Target, a DinB-like domain-containing protein: MSNLQDLRRRAADCARRLDELQPRGPGEPGAPDPATGERWDRFNVLGHVGEMLPFWTGEMRRLLEGASEVGRDEDGYVRREAAIASAAEADEAELLHAARSGTAGLVALLDDLSESDLNRVALRRGREGVRESTLGDQLEQTLVGHLEEHVAQLEGSSSPTA

Starting design, a 63-residue minibinder: SEEELFRYLYELFSRRYDRLVREGKSYREVRRDLYSFAKKKAEELGFKDVKEVIRRLHKAFFD

Folding the sequences together gives this model.
């Protein structure tokens, strides 16, 4: 399990890297994702980041407030897909602003935590069932680590994928 | 049925996911391992559409 200091440092690094990005258009779609078959371009990644960060930070704050179950329901999956699809026609400056704003929200969430909060447990709702997960594991796997992968994609150091 | 077989694979996948996360694997490492694991197991179990099985599992754990 990642410690809070490490998560904070990595999220702050993502924020700096996003602030340094320049608009440069959607680019070419990446190769089909080996797991999903989807072909994403740079705008799809930005749209996804801009939607996922406020969604998941909101879910983690609900967990901190005592919610026993977090994650996407069907409407949540519809909104995820819509944000990705609509990004193709969005203004890049607005996409960048949303991604940066969402990352600032993640940094703020991490600043509000204590180390013991990482052990808080909730049920994680998903398409195929519900699973137990800690706040710490969700911060690592769904938020910070996931964001790091997308930031690398936006920088061009790996192919755009979901 | 193929749906019962999928539930079995989902449970195997879920246990492996939890183990990798507990071992401190990064998001990228977990995702890479699980793609390889899911492909291998779906083929061994005889699923007709292995790509669709992997897609379902990805959506369940990574969306």
């Amino acid at each position: 399990m990642s410690n809070l200091q490490d998560l904070r440092r990595r999220a702050a690094d993502c924020a700096r890297r996003l602030d340094e990005l320049q608009p440069r258009g959607p680019g070419e779609p990446g190769a089909p994702d080996p797991a999903t078959g989807e072909r994403w371009d740079r705008f799809n990644v930005l749209g996804h980041v801009g939607e996922m960060l406020p969604f998941w930070t909101g879910e983690m704050r609900r967990l901190l407030e005592g919610a026993s179950e977090v994650g996407r329901d069907e409407d949540g999956y519809v909104r995820r897909e819509a944000a990705i699809a609509s990004a193709a026609e969005a203004d890049e400056a607005e996409l960048l602003h949303a991604a940066r704003s969402g990352t600032a929200g993640l940094v703020a969430l991490l600043d509000d935590l204590s180390e013991s909060d990482l052990n808080r447990v909730a049920l994680r709702r998903g398409r195929e069932g519900v699973r137990e997960s800690t706040l710490g594991d969700q911060l690592e796997q769904t938020l910070v680590g996931h964001l790091e992968e997308h930031v690398a994609q936006l920088e061009g150091s790996s192919s755009p994928t979901a | 049925s193929e749906e019962e077989l999928f539930r079995y694979l989902y449970e195997l996948f879920s246990r492996r996911y939890d183990r990798l996360v507990r071992e401190g694997k990064s998001y990228r490492e977990v995702r890479r391992d699980l793609y390889s694991f899911a492909k291998k197991k779906a083929e061994e179990l005889g699923f007709k559409d292995v790509k669709e099985v992997i897609r379902r599992l990805h959506k369940a754990f990574f969306d």

The site combined charged loops with an exposed helical surface. Binder helix 1 ran past target Glu128 and Arg131 toward Asp137 and Gln141. Helix 2 met target His146, Glu149 and the loop from Asp33 to Thr36, and helix 3 lay between that loop and target Arg127 and Glu128. Binding was never measured, and all structures and effects described here were computed predictions. Each step was compared with the reference, the best design up to that point.

In step 1, R7K/Y10R/H58L was predicted to be detrimental to binding. Binder Arg7 had held target Glu128 by a salt bridge and a hydrogen bond to its backbone, and Lys7 kept neither. Arg10 formed its own bridge to Glu128, which apparently did not compensate, while Leu58 retained the histidine's contact with target Ala35 but not Thr36. The starting design remained the reference.

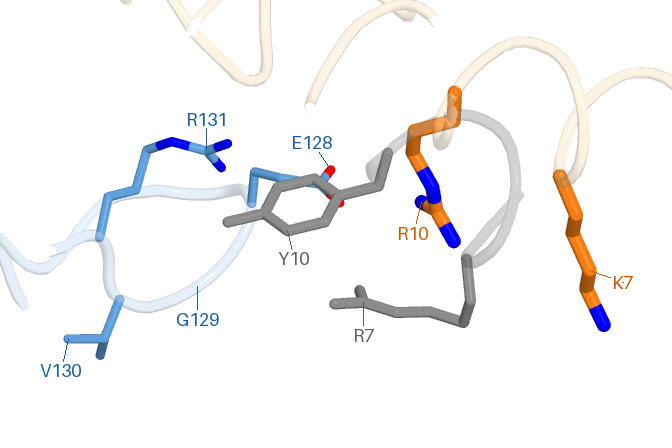
Y10R and R7K beside target Glu128 to Arg131, with old side chains in gray, new ones in orange and target residues in blue. Dashes in these pictures mark polar contacts in a single prediction; the text goes by what most predictions agree on, which may be fewer bonds.

With R28K/I54V/R55K in step 2, the binder was expected to bind better. Lys28 lay against target Glu149 without the former salt bridge, Val54 stayed on target Ala35, and Lys55 kept target Thr36 but lost a backbone hydrogen bond to Ala35. Elsewhere, binder Tyr27 gained a hydrogen bond to target His146, and Lys59 a salt bridge to target Glu38. The smaller side chains may have let the helices settle more favorably. All three edits were carried forward.

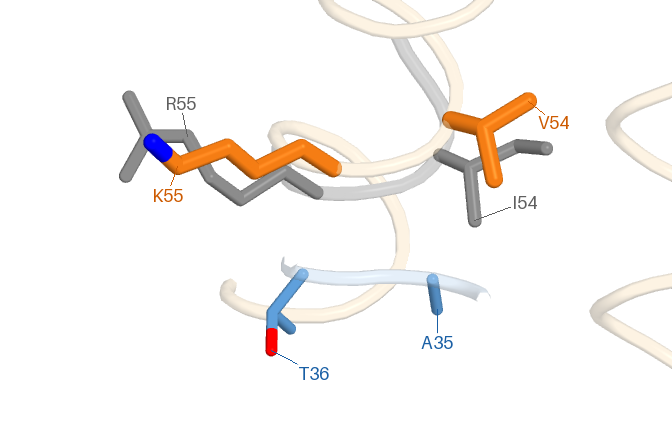
R55K and I54V beside target Ala35 and Thr36.

Step 3 introduced R7V/Y17L/Y27L, and predicted affinity worsened greatly. No reliable binding pose emerged. Valine could not reproduce the charge pairing of binder Arg7 with target Glu128, and the leucines removed aromatic rings from target Arg131 and His146, so support was probably lost along both helices.

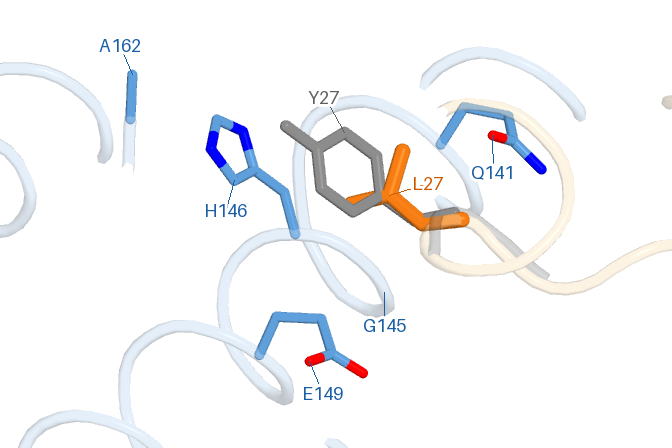
Y27L, overlaid on the earlier design's pose, near target Gly145, His146 and Glu149.

The V21Q/S26T/K59D variant of step 4 showed no clear gain or loss in modelled binding and was not retained. Gln21 rested on target Asp137 and Gln141 as valine had, and Thr26 remained peripheral. Asp59 gave up the salt bridge to target Glu38 but also removed a positive charge from near target Arg80 and Arg127, effects that may have offset each other.

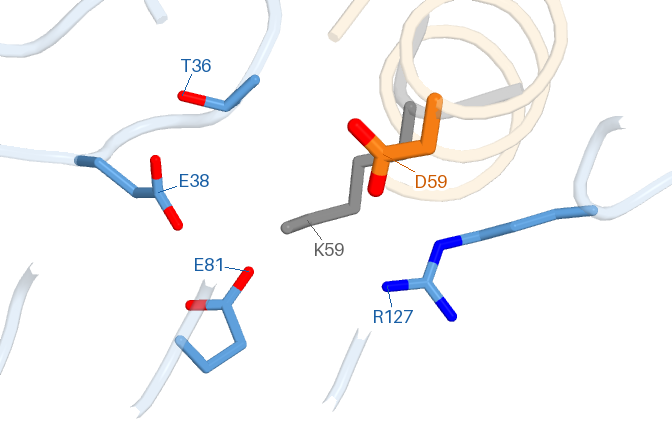
K59D among target Thr36, Glu38, Glu81 and Arg127.

Applied in step 5, R7H/V21L/Y27N was predicted to be highly detrimental. The binder could not be placed with confidence. Histidine lacked the reach and dependable charge that binder Arg7 had offered target Glu128, and asparagine had much less surface than Tyr27 for covering target Gly145, His146 and Glu149. The share of Leu21 could not be separated.

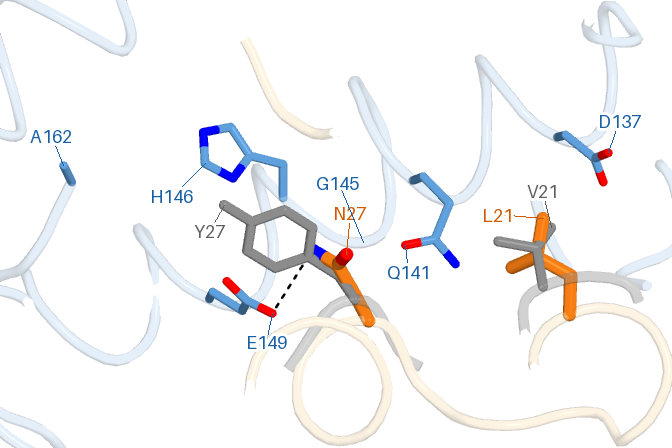
Y27N and V21L near target Asp137, Gln141, His146 and Glu149.

When V21Y/S26T/V53T was made in step 6, the binder was computed to bind better. Valine had touched target Asp137 and Gln141, whereas Tyr21 lay across Glu140 and Gln141. Binder Arg22 now paired with target Asp137, and binder Tyr17 reached target Gln141 and hydrogen-bonded to Arg124. Neither threonine made a lasting target contact, so the broad tyrosine ring was the likeliest contributor, although it was not tested alone. This variant became the reference.

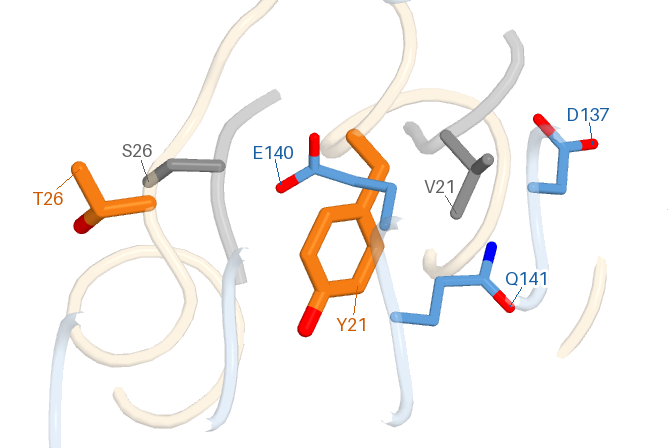
V21Y and S26T beside target Asp137, Glu140 and Gln141.

Step 7 tested Y27G/R31F/K59M, and predicted affinity fell sharply. Gly27 offered only a backbone hydrogen bond to target Glu149, where the ring had also engaged His146 and Ala162. Phe31 and Met59 found contacts along target Pro34 to Thr36 but forfeited the salt bridges to Asp33 and Glu38. Nonpolar contact with this loop seemed unable to offset the combined losses.

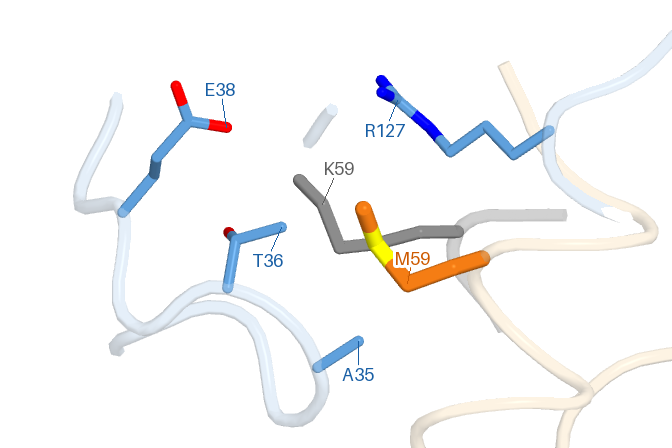
K59M near target Ala35, Thr36, Glu38 and Arg127.

The L12E/Y21Q/K59L variant of step 8 was dropped for weaker predicted binding. Position 12 stayed out of the interface. Gln21 touched target Asp137 in place of Glu140, binder Tyr17 lost target Arg124 and Gln141, and Leu59 could not pair with target Glu38. Because glutamine had been tolerated in place of valine in step 4, the decline plausibly reflected surrendering the tyrosine's advantage.

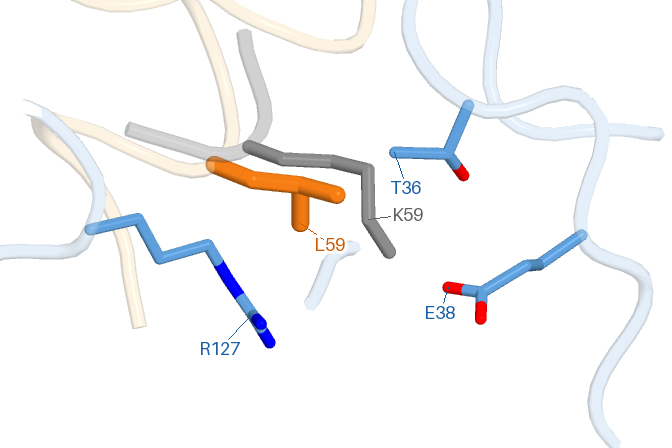
K59L near target Thr36, Glu38 and Arg127.

In step 9, Y17M/K28N/K59D was predicted to impair binding. Met17 only grazed target Arg131 and Gln141 and had no hydroxyl for Arg124, while binder Ser14 and Asp18 lost their bonds to Arg131. Asn28 added a hydrogen bond to target Glu149, and Asp59 again lacked the bridge to target Glu38. Since K59D had appeared in a neutral variant, position 17 was the more likely cause.

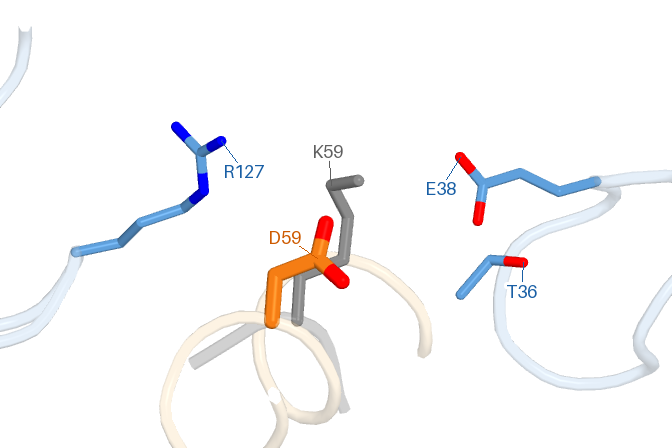
K59D beside target Thr36, Glu38 and Arg127.

With Y17K/R31Y/R56Y in step 10, the binder was expected to bind far worse. No dependable complex was obtained. Lys17 would have brought a positive charge next to target Arg124 and Arg131, and the new tyrosines could not replace the salt bridges from binder Arg31 and Arg56 to target Asp33 and Glu128.

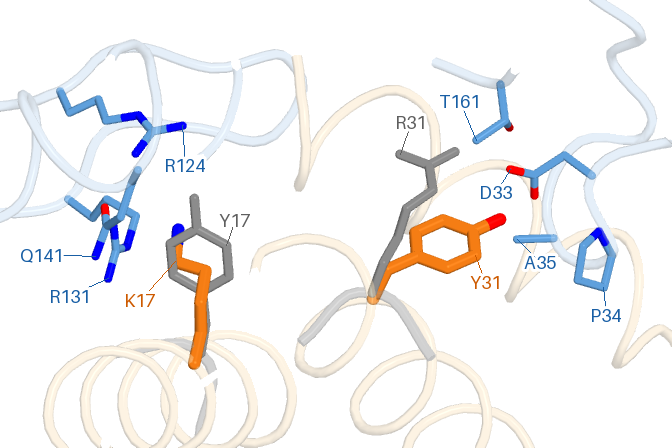
R31Y and Y17K, overlaid on the earlier design's pose, near target Asp33, Arg124, Arg131 and Gln141.

Step 11 introduced Y21T/K28L/D63Y, and computed affinity worsened markedly. Binder Asp63 had formed salt bridges with target Arg80 and Arg127. Tyr63 still touched Arg80 and hydrogen-bonded to target Glu38, but its neutral side chain probably suited this basic patch less well. Thr21 reached only target Asp137, and binder Tyr17 and Arg22 lost the contacts gained in step 6. Leu28 stayed against target Glu149.

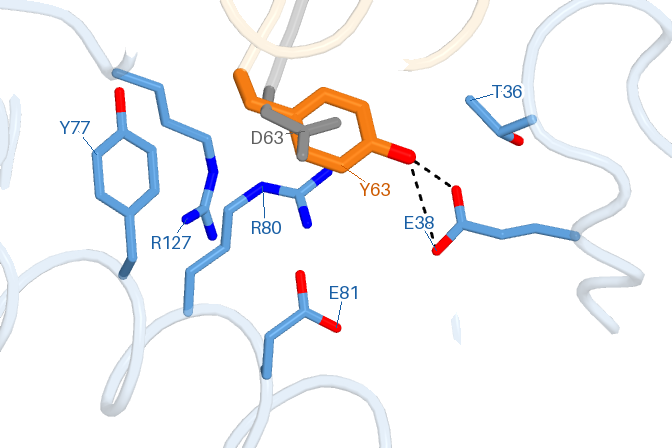
D63Y among target Glu38, Tyr77, Arg80, Glu81 and Arg127.

The Y21V/Y27R/H58F variant of step 12 was discarded, with much weaker modelled binding. Arg27 kept a hydrogen bond to target His146 and added a salt bridge to Glu149, but lost Ala162. Phe58 touched target Ala35 as histidine had. Val21 no longer reached target Glu140, and binder Ser14 and Tyr17 lost their hydrogen bonds, suggesting that the new charge pair could not make up for a looser helix 1.

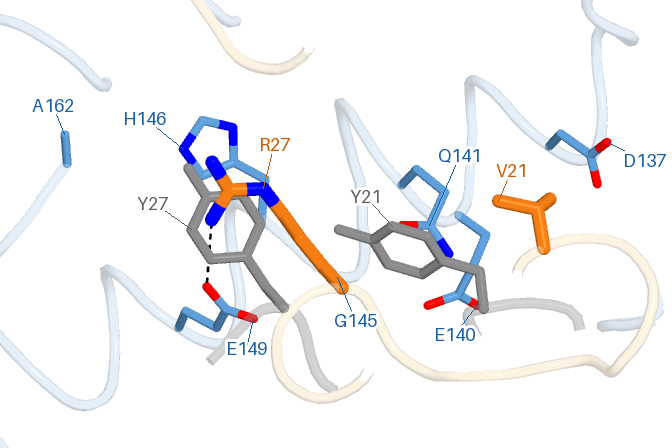
Y27R and Y21V near target Glu140, Gln141, His146, Glu149 and Ala162.

Applied in step 13, R7L/Y27R/F62K was predicted to be strongly detrimental. Leu7 released target Glu128, and Arg27 again paired with target Glu149, this time without hydrogen-bonding to His146. Lys62 reached target Asp33 and Ala162, whereas phenylalanine had hardly met the target. Binder Ser14 and Tyr17 lost their hydrogen bonds even with Tyr21 present, so new salt bridges again appeared a poor exchange for the existing contacts.

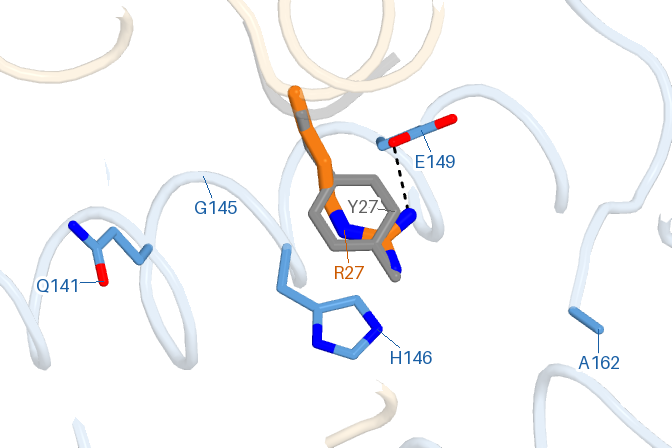
Y27R beside target Gly145, His146, Glu149 and Ala162.

When F6A/Y17Q/Y21M was made in step 14, the binder was expected to bind much worse. Its position on the target became uncertain. The edits stripped helix 1 of rings that had rested on target Glu128, Arg131, Glu140 and Gln141. Flat aromatic faces can cover the carbon stems of such long polar side chains, which the replacements presumably did less well.

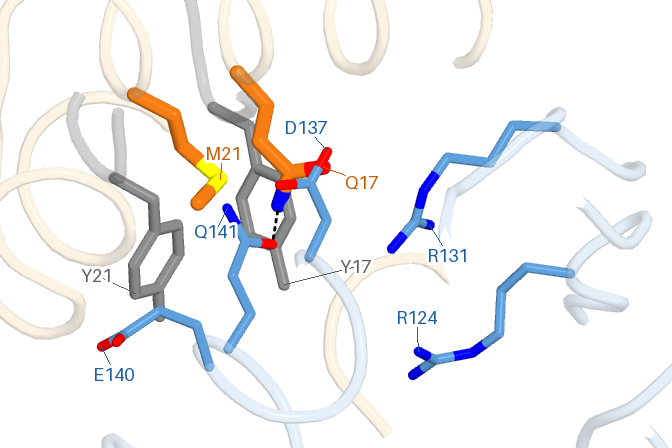
Y17Q and Y21M near target Arg124, Arg131, Glu140 and Gln141.

Step 15 tested R7N/R31E/R56L, and predicted affinity dropped steeply. There was no trustworthy pose from which to read new contacts. Charge offered a likely explanation, since the binder arginines paired with target Glu128 were gone and Glu31 would have faced the like charge of target Asp33.

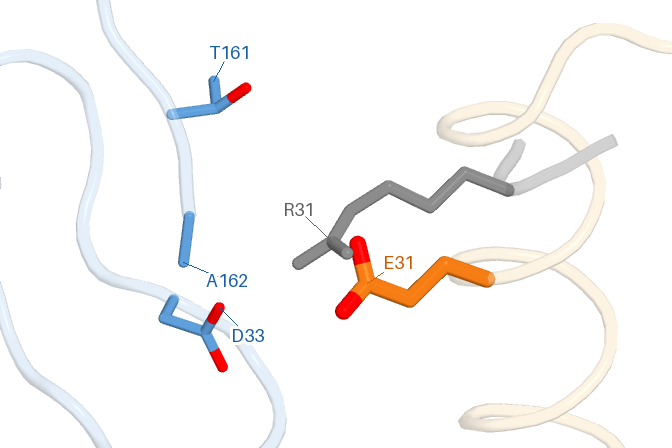
R31E beside target Asp33, Thr161 and Ala162.

The F6K/Y21M/R31Q variant of step 16 was rejected, with far poorer computed binding. It also lacked a well-defined placement. Gln31 could in principle donate hydrogen bonds but had no charge for target Asp33, and Lys6 and Met21 removed aromatic cover from target Glu128, Glu140 and Gln141. Any of these changes could have contributed.

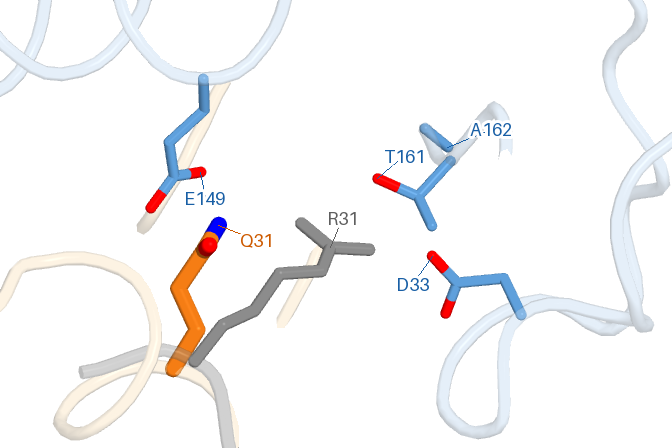
R31Q near target Asp33, Glu149, Thr161 and Ala162.

In step 17, Y21A/K28R/H58F was predicted to be very harmful to binding. The binder shifted on the target, leaving Ala21 and Arg28 only marginally in contact with target Asp137 and Glu149, and Phe58 away from target Ala35. Binder Arg7, Ser14 and Tyr17 lost hydrogen bonds. Arg28 had bridged to Glu149 in the starting design, so its failure here probably reflected the altered pose.

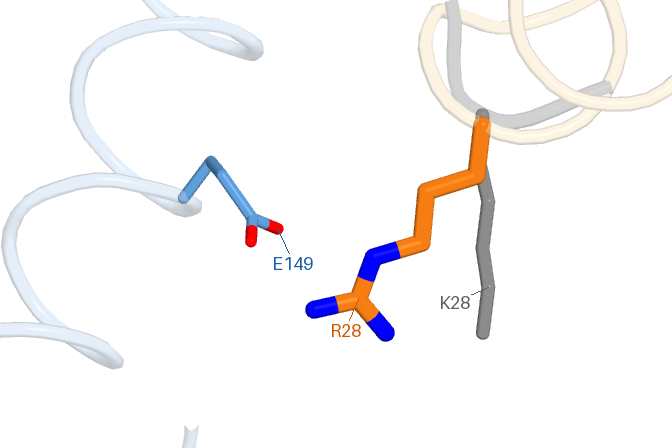
K28R beside target Glu149, with the old binder overlaid on the new pose.

With Y21V/R31K/K55R in step 18, the binder was expected to bind worse. Lys31 preserved the hydrogen bond to the backbone of target Ala162 but not the bridge to Asp33, suggesting that arginine's branched tip was better able to span both. Arg55 stayed on target Thr36. Alongside the return to Val21, binder Tyr17 lost target Arg124 and Gln141, and Arg22 lost target Asp137.

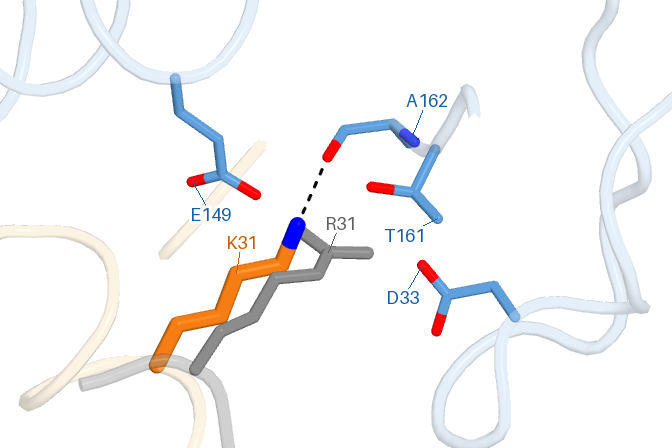
R31K near target Asp33, Glu149, Thr161 and Ala162.

Step 19 introduced Y21N/R31L/R56H, and modelled affinity worsened severely. No convincing arrangement of the two chains was found. Leu31 had no polar group for target Asp33, His56 was unlikely to sustain a salt bridge with target Glu128, and Asn21 was probably too small to cover target Glu140 and Gln141.

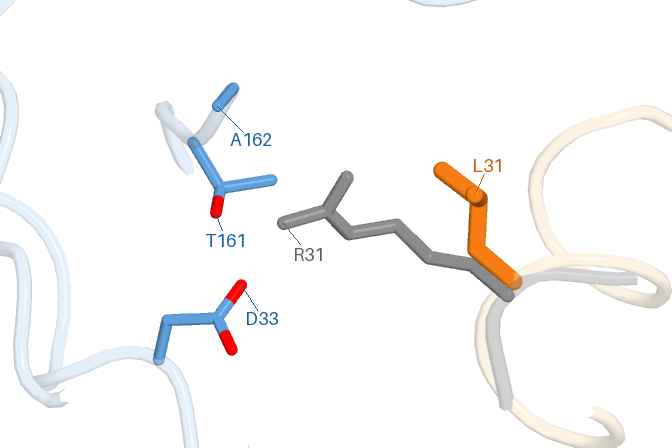
R31L, overlaid on the earlier design's pose, beside target Asp33, Thr161 and Ala162.

The best design overall was that of step 6, which carried V21Y/S26T/R28K/V53T/I54V/R55K. It had a confidently modelled interface and was predicted to bind far better than the starting design.

Final sequence: SEEELFRYLYELFSRRYDRLYREGKTYKEVRRDLYSFAKKKAEELGFKDVKETVKRLHKAFFD

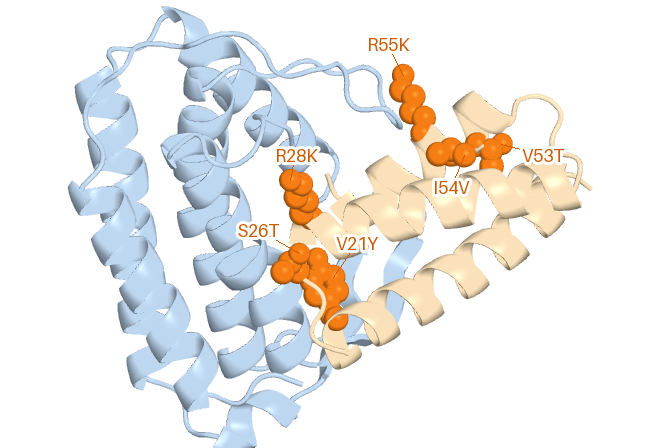
The final complex, with the target in pale blue, the binder in pale orange and side chains that differ from the start as orange spheres.

Taken together, the predictions favored tyrosines against the target's polar side chains, surrounded by well-placed complementary charges, although no edit was tested singly. The preferred rings were binder Tyr17 at target Arg124, Arg131 and Gln141, Tyr21 at target Glu140 and Gln141, and Tyr27 at target His146, Glu149 and Ala162. Arginine was favored at binder position 31, between target Asp33 and Ala162, and at position 7, which surrounded target Glu128 together with binder Phe6, Tyr10 and Arg56. The case for Arg56 was less certain, because it was only ever replaced along with Arg31. Binder Ser14 and Asp18 suited target Arg131, Arg22 suited target Asp137, and Asp63 suited target Arg80 and Arg127. Lysine at binder positions 28 and 55 and valine at 54 were favored as a group, while position 59 appeared more tolerant.

The predictions disfavored variants that replaced the tyrosines at binder positions 17, 21 or 27, substituted Arg7 or Arg31 even with lysine, or removed the acidic side chain at 63. They also argued against adding salt bridges at the expense of the hydrogen bonds and aromatic contacts along helix 1.